# Editing a nanobody against an HTH luxR-type domain-containing protein

The target was an HTH luxR-type domain-containing protein from Alphaproteobacteria.

Target sequence: MKAHPSLPAASSTPALEALTDRQRECLQLAATGLTSSGIGERLGLSPRTVDEHLMTACSVLGVRTRIQAVACLAVAARRADEPRSFLP

Starting nanobody, numbered sequentially along its chain: QVQLVESGGGLVQAGGSLRLSCAASGFILRFFNMAWFRRAPGKEREFVAAIRWIGGRTYYTDSVKGRFTISRDHAKNTVSLQMNSLRPEDTAVYYCARLGGPGIRYAEEEVAYWGQGTRVTVSA

Here is the predicted structure of the unmutated complex.
């Protein structure tokens, strides 16, 4: 029964919909393994500005880390296209 | 660099079918609300169809319901528009769009990025 911690309730559909475009852009690039510097190069932003977007995205989603925020996005996106056949 | 590249437009007879495709680069398409708009000659660009990134819910303007289907392919990073039972009034340039913000209104003002457009002509 006990597996991994579930995502916080604050990362539900309303919180995910409150993310800005910039927050989603930064998160999806972070999901590919880019640093704040790499994300900034892709988006024409300073690394400091990227860090601010990611920090605010974490706050919007009610999570503490960008990895947790990336997980929220990945779970939401997976629900759209694939049936779950097993627990993570 | 976000890019949206449409393909699949052309000339088709009324009653026929056409499938438009939009290849996205510079972003993971599935994390964004995506839409198709069209501009008929002499008219303003109007909403056709959208697919929300959360839940994959689809929305259509009334004149295309039951005839058009928007879909995504995560492996190809594409959004597509299957257009069946085409009518001459469907003649337009069709644009792929990435919606910004919450994407609730499906209005031109909510579009963050446009594709170049692909022309669809439906002859009588």
């Amino acid at each position: 029964m006990k597996a991994h911690p579930s995502l916080p309730a604050a990362s539900s559909t309303p919180a995910l919909e409150a993310l800005t475009d910039r927050q989603r852009e930064c998160l999806q690039l972070a999901a590919t393994g880019l640093t704040s510097s790499g994300i900034g190069e892709r988006l024409g932003l300073s690394p400091r500005t990227v860090d601010e977007h990611l920090m605010t995205a974490c706050s919007v989603l009610g999570v503490r880390t960008r990895i947790q925020a990336v997980a929220c996005l990945a779970v939401a996106a997976r629900r759209a296209d694939e049936p779950r056949s097993f627990l993570p | 660099q976000v890019q949206l590249v449409e393909s699949g437009g052309g000339l088709v007879q009324a009653g026929g079918s056409l499938r438009l495709s939009c290849a996205a680069s510079g972003f993971i398409l599935r994390f964004f609300n995506m839409a198709w708009f069209r501009r008929a000659p002499g008219k303003e660009r109007e909403f056709v169809a959208a697919i929300r990134w959360i839940g994959g819910r689809t929305y259509y303007t009334d004149s295309v319901k039951g005839r058009f289907t928007i879909s995504r392919d995560h492996a190809k990073n594409t959004v597509s528009l299957q257009m069946n039972s085409l009518r001459p009034e469907d003649t337009a340039v069709y644009y792929c769009a990435r919606l910004g913000g919450p994407g609730i209104r499906y209005a031109e003002e909510e579009v963050a990025y446009w594709g170049q457009g692909t022309r669809v002509t439906v002859s009588a």

All structures and binding changes here were computed predictions, not measurements.

## Round 1: R98K

R98K pushed predicted binding downward. In the nanobody's CDR3, R98 had rested against target E25 and formed a salt bridge with it, whereas the variant could not be placed reliably. Lysine keeps the positive charge, so arginine's longer reach or broader hydrogen-bonding group may have mattered. The starting design was kept.

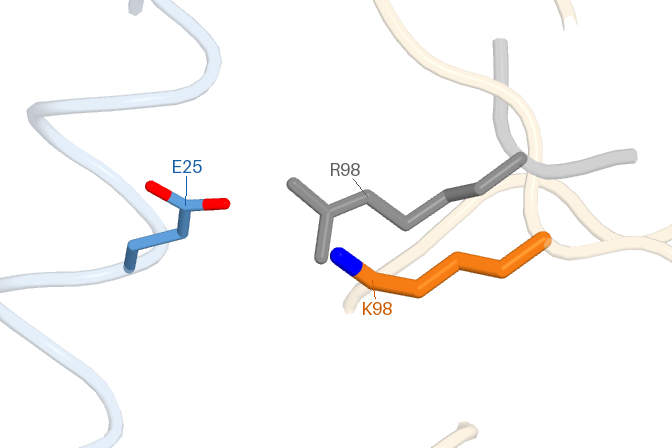
R98K beside target E25, with the old side chain in gray, the new one in orange and the target in blue. In every panel, a dashed line is a polar contact in that particular model; only those that persist from model to model count as bonds in the text.

## Round 2: W53V/G100V

Introducing W53V/G100V lowered modelled binding, and both edits were dropped. W53 in CDR2 had nestled against target L16, R24, L73 and A76, while G100 in CDR3 only grazed target D21. The variant's position was uncertain. Valine probably could not cover that largely nonpolar patch as tryptophan did, but either edit could have caused the loss.

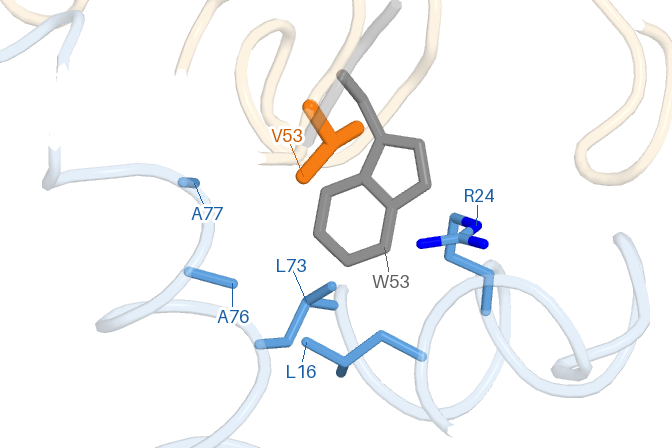
W53V with target L16, R24, L73, A76 and A77.

## Round 3: G55L/G101Y

With G55L/G101Y, the predicted complex seemed more loosely bound. G55 in CDR2 had brushed target A80, and G101 in CDR3 had made a backbone hydrogen bond to target D21. No dependable arrangement emerged for the variant. Replacing glycine adds bulk and restricts the backbone, which might have disturbed either loop. The pair was set aside.

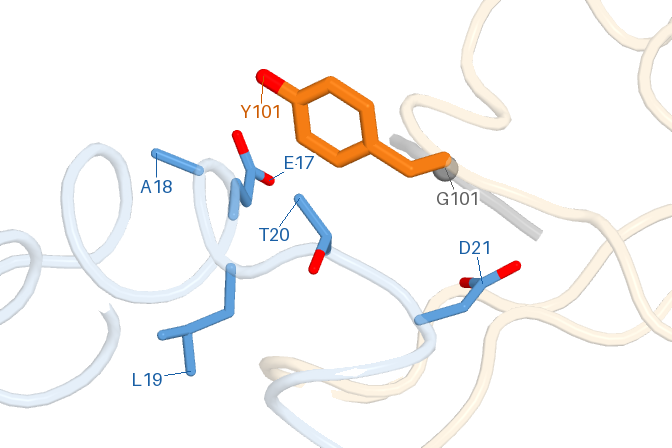
G101Y with target E17, A18, L19, T20 and D21.

## Round 4: F31L/L99W

Basically, F31L/L99W left predicted binding where it was. In CDR1, L31 kept phenylalanine's backbone hydrogen bond to target R24 and its contacts with target L73 and A77, but lost the one with Q28. In CDR3, W99 skimmed target D21, just as leucine had. A smaller hydrophobic residue thus appeared tolerable at binder position 31, at least in this pairing. Neither edit was carried forward.

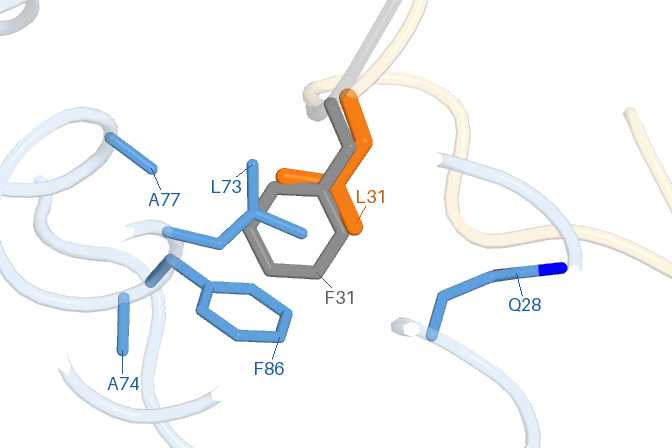
F31L with target Q28, L73, A74, A77 and F86.

## Round 5: F27T

Introducing F27T reduced computed binding, so phenylalanine stayed. F27 in CDR1 had made only glancing contact with target Q28, too little to explain why the variant lacked a well-defined placement. The aromatic ring may instead have supported the shape of its own loop.

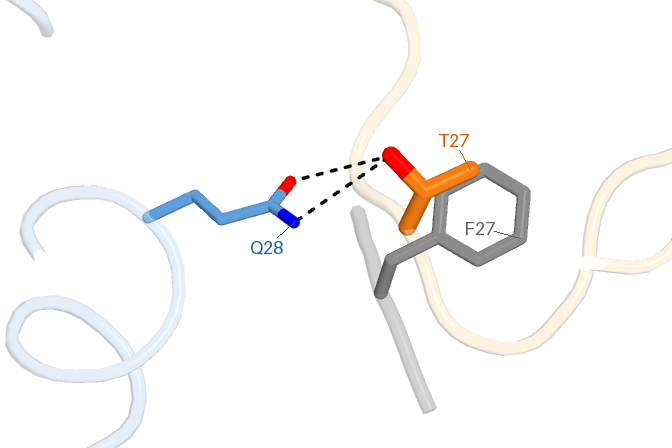
F27T beside target Q28.

## Round 6: W53T/G101F

With W53T/G101F, the modelled complex seemed far more loosely bound, and the pair was discarded. A small polar residue replaced the tryptophan that had covered target L16, R24, L73 and A76. A bulky ring replaced the glycine whose backbone had bonded to target D21. Lost hydrophobic burial and a distorted CDR3 were both plausible, but the variant gave no trustworthy structure and the effects could not be separated.

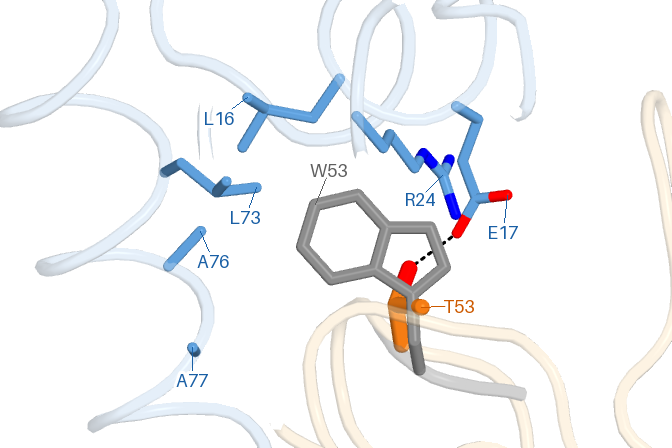
W53T with target L16, E17, R24, L73, A76 and A77.

## Round 7: G100W

G100W pushed predicted binding sharply downward. The CDR3 glycine had hardly met target D21, yet with tryptophan there the nanobody had no clear position on the target. This suggested that the loop needed glycine's small size or backbone freedom more than any direct contact. The starting nanobody remained the best design so far.

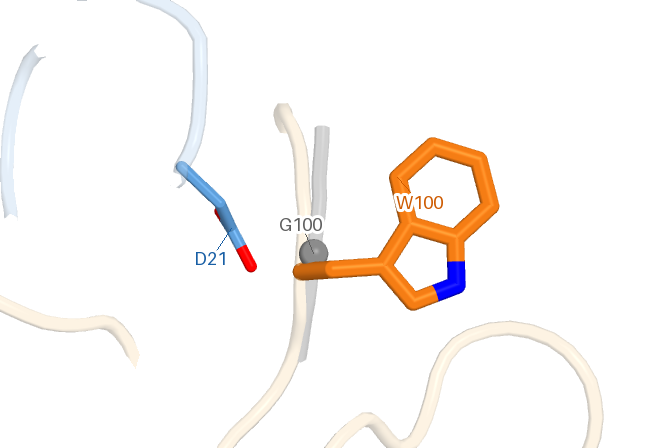
G100W beside target D21.

## Round 8: I54V

Introducing I54V raised predicted binding. In CDR2, valine retained isoleucine's contacts with target L16 and E17 and added target T13, while the neighbouring binder residue W53 gained contact with target L19. Valine is similarly branched and hydrophobic but one carbon smaller, which may have let the loop settle more snugly against this helical stretch. This variant became the best design so far.

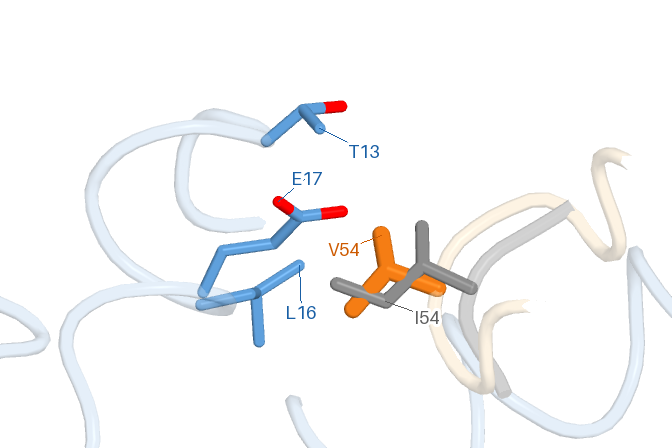
I54V with target T13, L16 and E17.

## Round 9: G55L/A112R

With G55L/A112R, the predicted complex seemed much more tightly bound. Binder G55 had only brushed target A76 and A80, whereas L55 lay against target T13 and E82 and made a backbone-to-backbone hydrogen bond with E82. In CDR3, A112 had lacked any lasting contact, but R112 formed salt bridges with target D21 and E25, despite the positive charge of target R22 nearby.

The nanobody also shifted. Its R30 gained hydrogen bonds to the backbone of target A76 and A77, and its R57 gained a salt bridge with target E82. Leucine plausibly anchored CDR2 while arginine complemented an acidic patch, although neither edit was tested alone. In hindsight, G101Y became the likelier problem in round 3. Both new edits joined I54V in the best design so far.

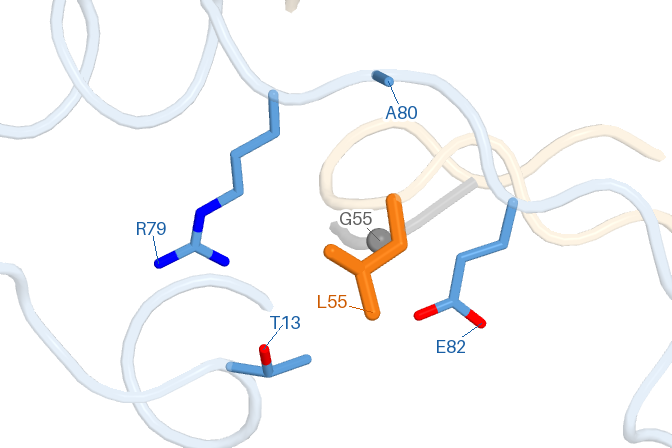
G55L with target T13, R79, A80 and E82.

## Round 10: L55N

L55N drove modelled binding steeply downward. Where leucine had engaged target T13 and E82, asparagine held no stable contact. The nanobody moved, and its F32, R57 and Y59 lost their interactions with target Q28, E82 and L87, respectively. Asparagine is close to leucine in size but polar, suggesting that nonpolar bulk here helped seat the wider interface. Leucine was retained.

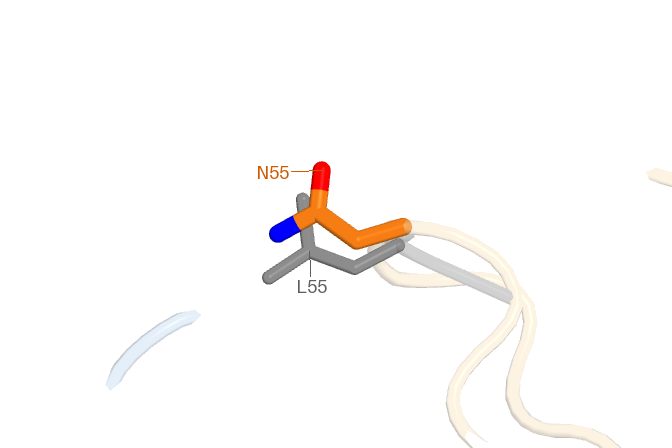
L55N with the old binder overlaid on the new pose and no target residue near enough to draw.

## Round 11: G56H/G100Y

Introducing G56H/G100Y greatly lowered computed binding, and neither edit was kept. G56 in CDR2 had lightly touched target D81 and E82, as G100 in CDR3 had target D21. The variant could not be positioned with confidence. Either ring might have crowded or stiffened its loop, and round 7 had already cast suspicion on bulk at binder position 100.

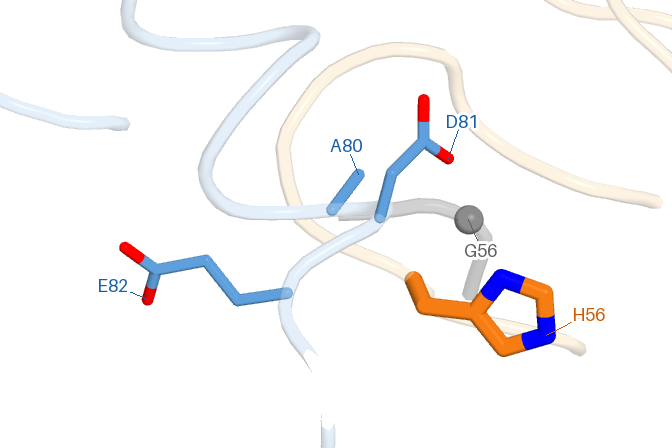
G56H with target A80, D81 and E82.

## Round 12: R52K

With R52K, the modelled complex seemed more loosely bound. R52 in CDR2 had formed a salt bridge with target E17, but lysine found no consistent partner. Binder L55 also lost its hold on target E82, and the salt bridge from binder R57 to that residue broke. As in round 1, charge alone appeared insufficient without arginine's geometry, and the edit was dropped.

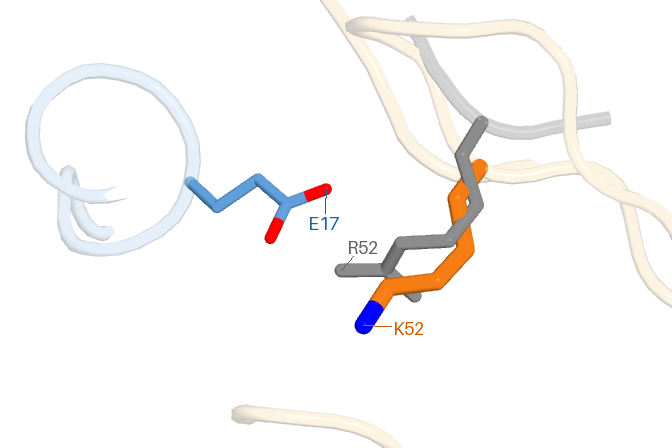
R52K beside target E17.

## Round 13: V54I

V54I, a return to the original residue, pushed predicted binding far downward. Isoleucine met the same target residues as valine, T13, L16 and E17, but the nanobody shifted. Its L55 lost contact with target T13 and E82, including the backbone hydrogen bond, and a salt bridge gained between binder R30 and target D81 did not compensate. The extra carbon may have kept the adjacent leucine from seating. Valine stayed.

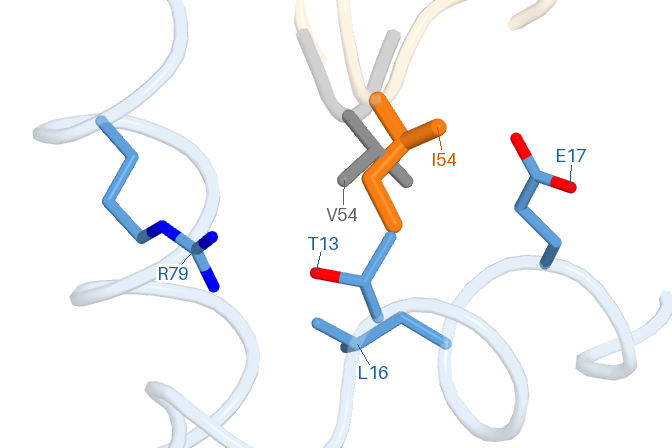
V54I with target T13, L16, E17 and R79.

## Round 14: R57D

Introducing R57D severely lowered predicted binding. R57 in CDR2 had lain against target E82 and F86, forming a salt bridge with E82. The variant's placement was unreliable, but reversing the charge would remove that attraction and could repel the acidic target loop. Arginine was kept.

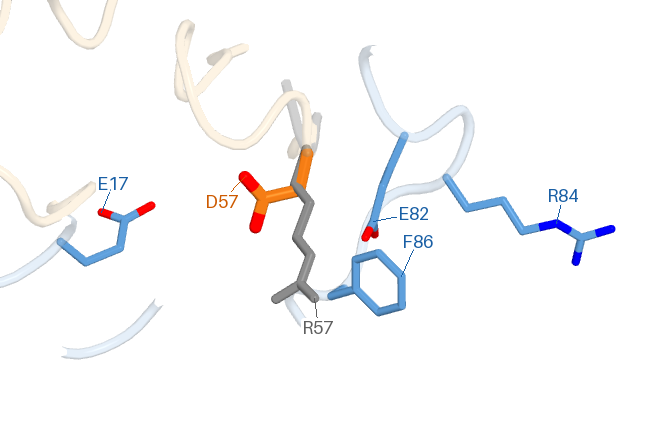
R57D overlaid on the earlier design's pose, with target E17, E82, R84 and F86.

## Round 15: G100Y

With G100Y, the computed complex seemed much more loosely bound, so glycine remained. Glycine had grazed target D21, and tyrosine managed only faint contact with target D21 and R24. Meanwhile the nanobody moved, losing the links from its L55 and R57 to target E82. Bulk in CDR3 apparently unsettled CDR2. This edit alone could have accounted for round 11, leaving the effect of G56H unknown.

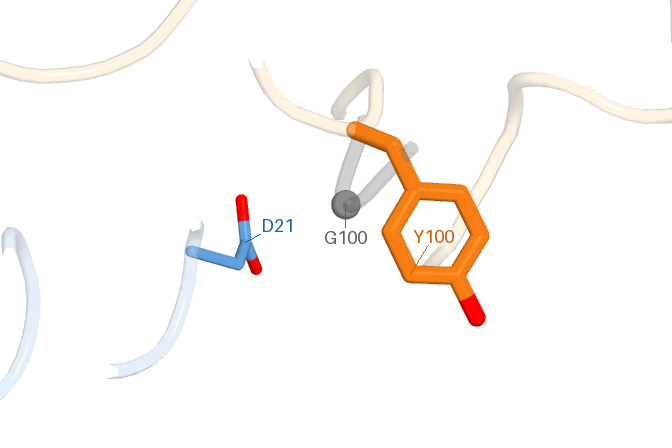
G100Y beside target D21.

## Round 16: W53V

W53V sent predicted binding sharply downward and was rejected. Tryptophan had spanned target L16, R24, L73 and A76, whereas valine scarcely reached R24. The nanobody shifted, and its L55 came away from target T13 and E82. Tested alone, this edit supported what rounds 2 and 6 had suggested: the patch seemed to need a broad hydrophobic side chain.

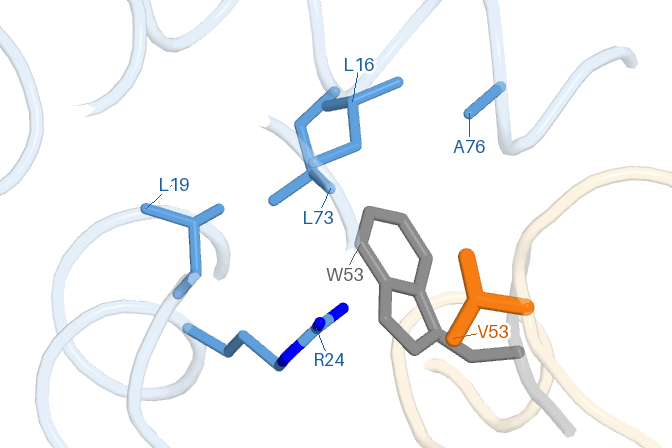
W53V with target L16, L19, R24, L73 and A76.

## The resulting design

The best design overall carried I54V/G55L/A112R. It was predicted to bind far better than the starting nanobody, with moderate confidence in the modelled interface.

Final sequence: QVQLVESGGGLVQAGGSLRLSCAASGFILRFFNMAWFRRAPGKEREFVAAIRWVLGRTYYTDSVKGRFTISRDHAKNTVSLQMNSLRPEDTAVYYCARLGGPGIRYAEEEVRYWGQGTRVTVSA

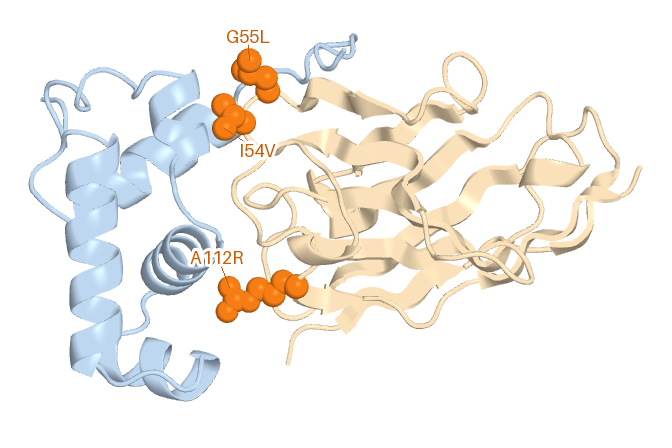
The whole final complex, with the target in pale blue, the binder in pale orange and the side chains changed by I54V/G55L/A112R as orange spheres.

## What this target wants from a binder

The predictions favored a closely fitted hydrophobic stretch in CDR2. This meant a large aromatic W53 against target L16, R24, L73 and A76, a compact V54 against target T13, L16 and E17, and a nonpolar L55 reaching target T13 and E82. In CDR1, F31 and F32 covered the surface around target Q28, and leucine appeared tolerable in place of F31.

They also favored arginines facing the target's acidic residues: binder R52 at E17, binder R57 at E82, and binder R98 and R112 at D21 and E25. The separate contribution of R112 remained untested, as did that of the salt bridge from framework R72 to target D81.

On the binder, the predictions argued against lysine at 52 or 98, a small residue at 53, isoleucine at 54, asparagine at 55 and aspartate at 57. Sparse contact did not make a position safe to edit, since threonine at 27 and aromatic rings at 100 both weakened predicted binding. Keeping glycine at 101 also looked prudent, although it was only ever changed alongside another residue.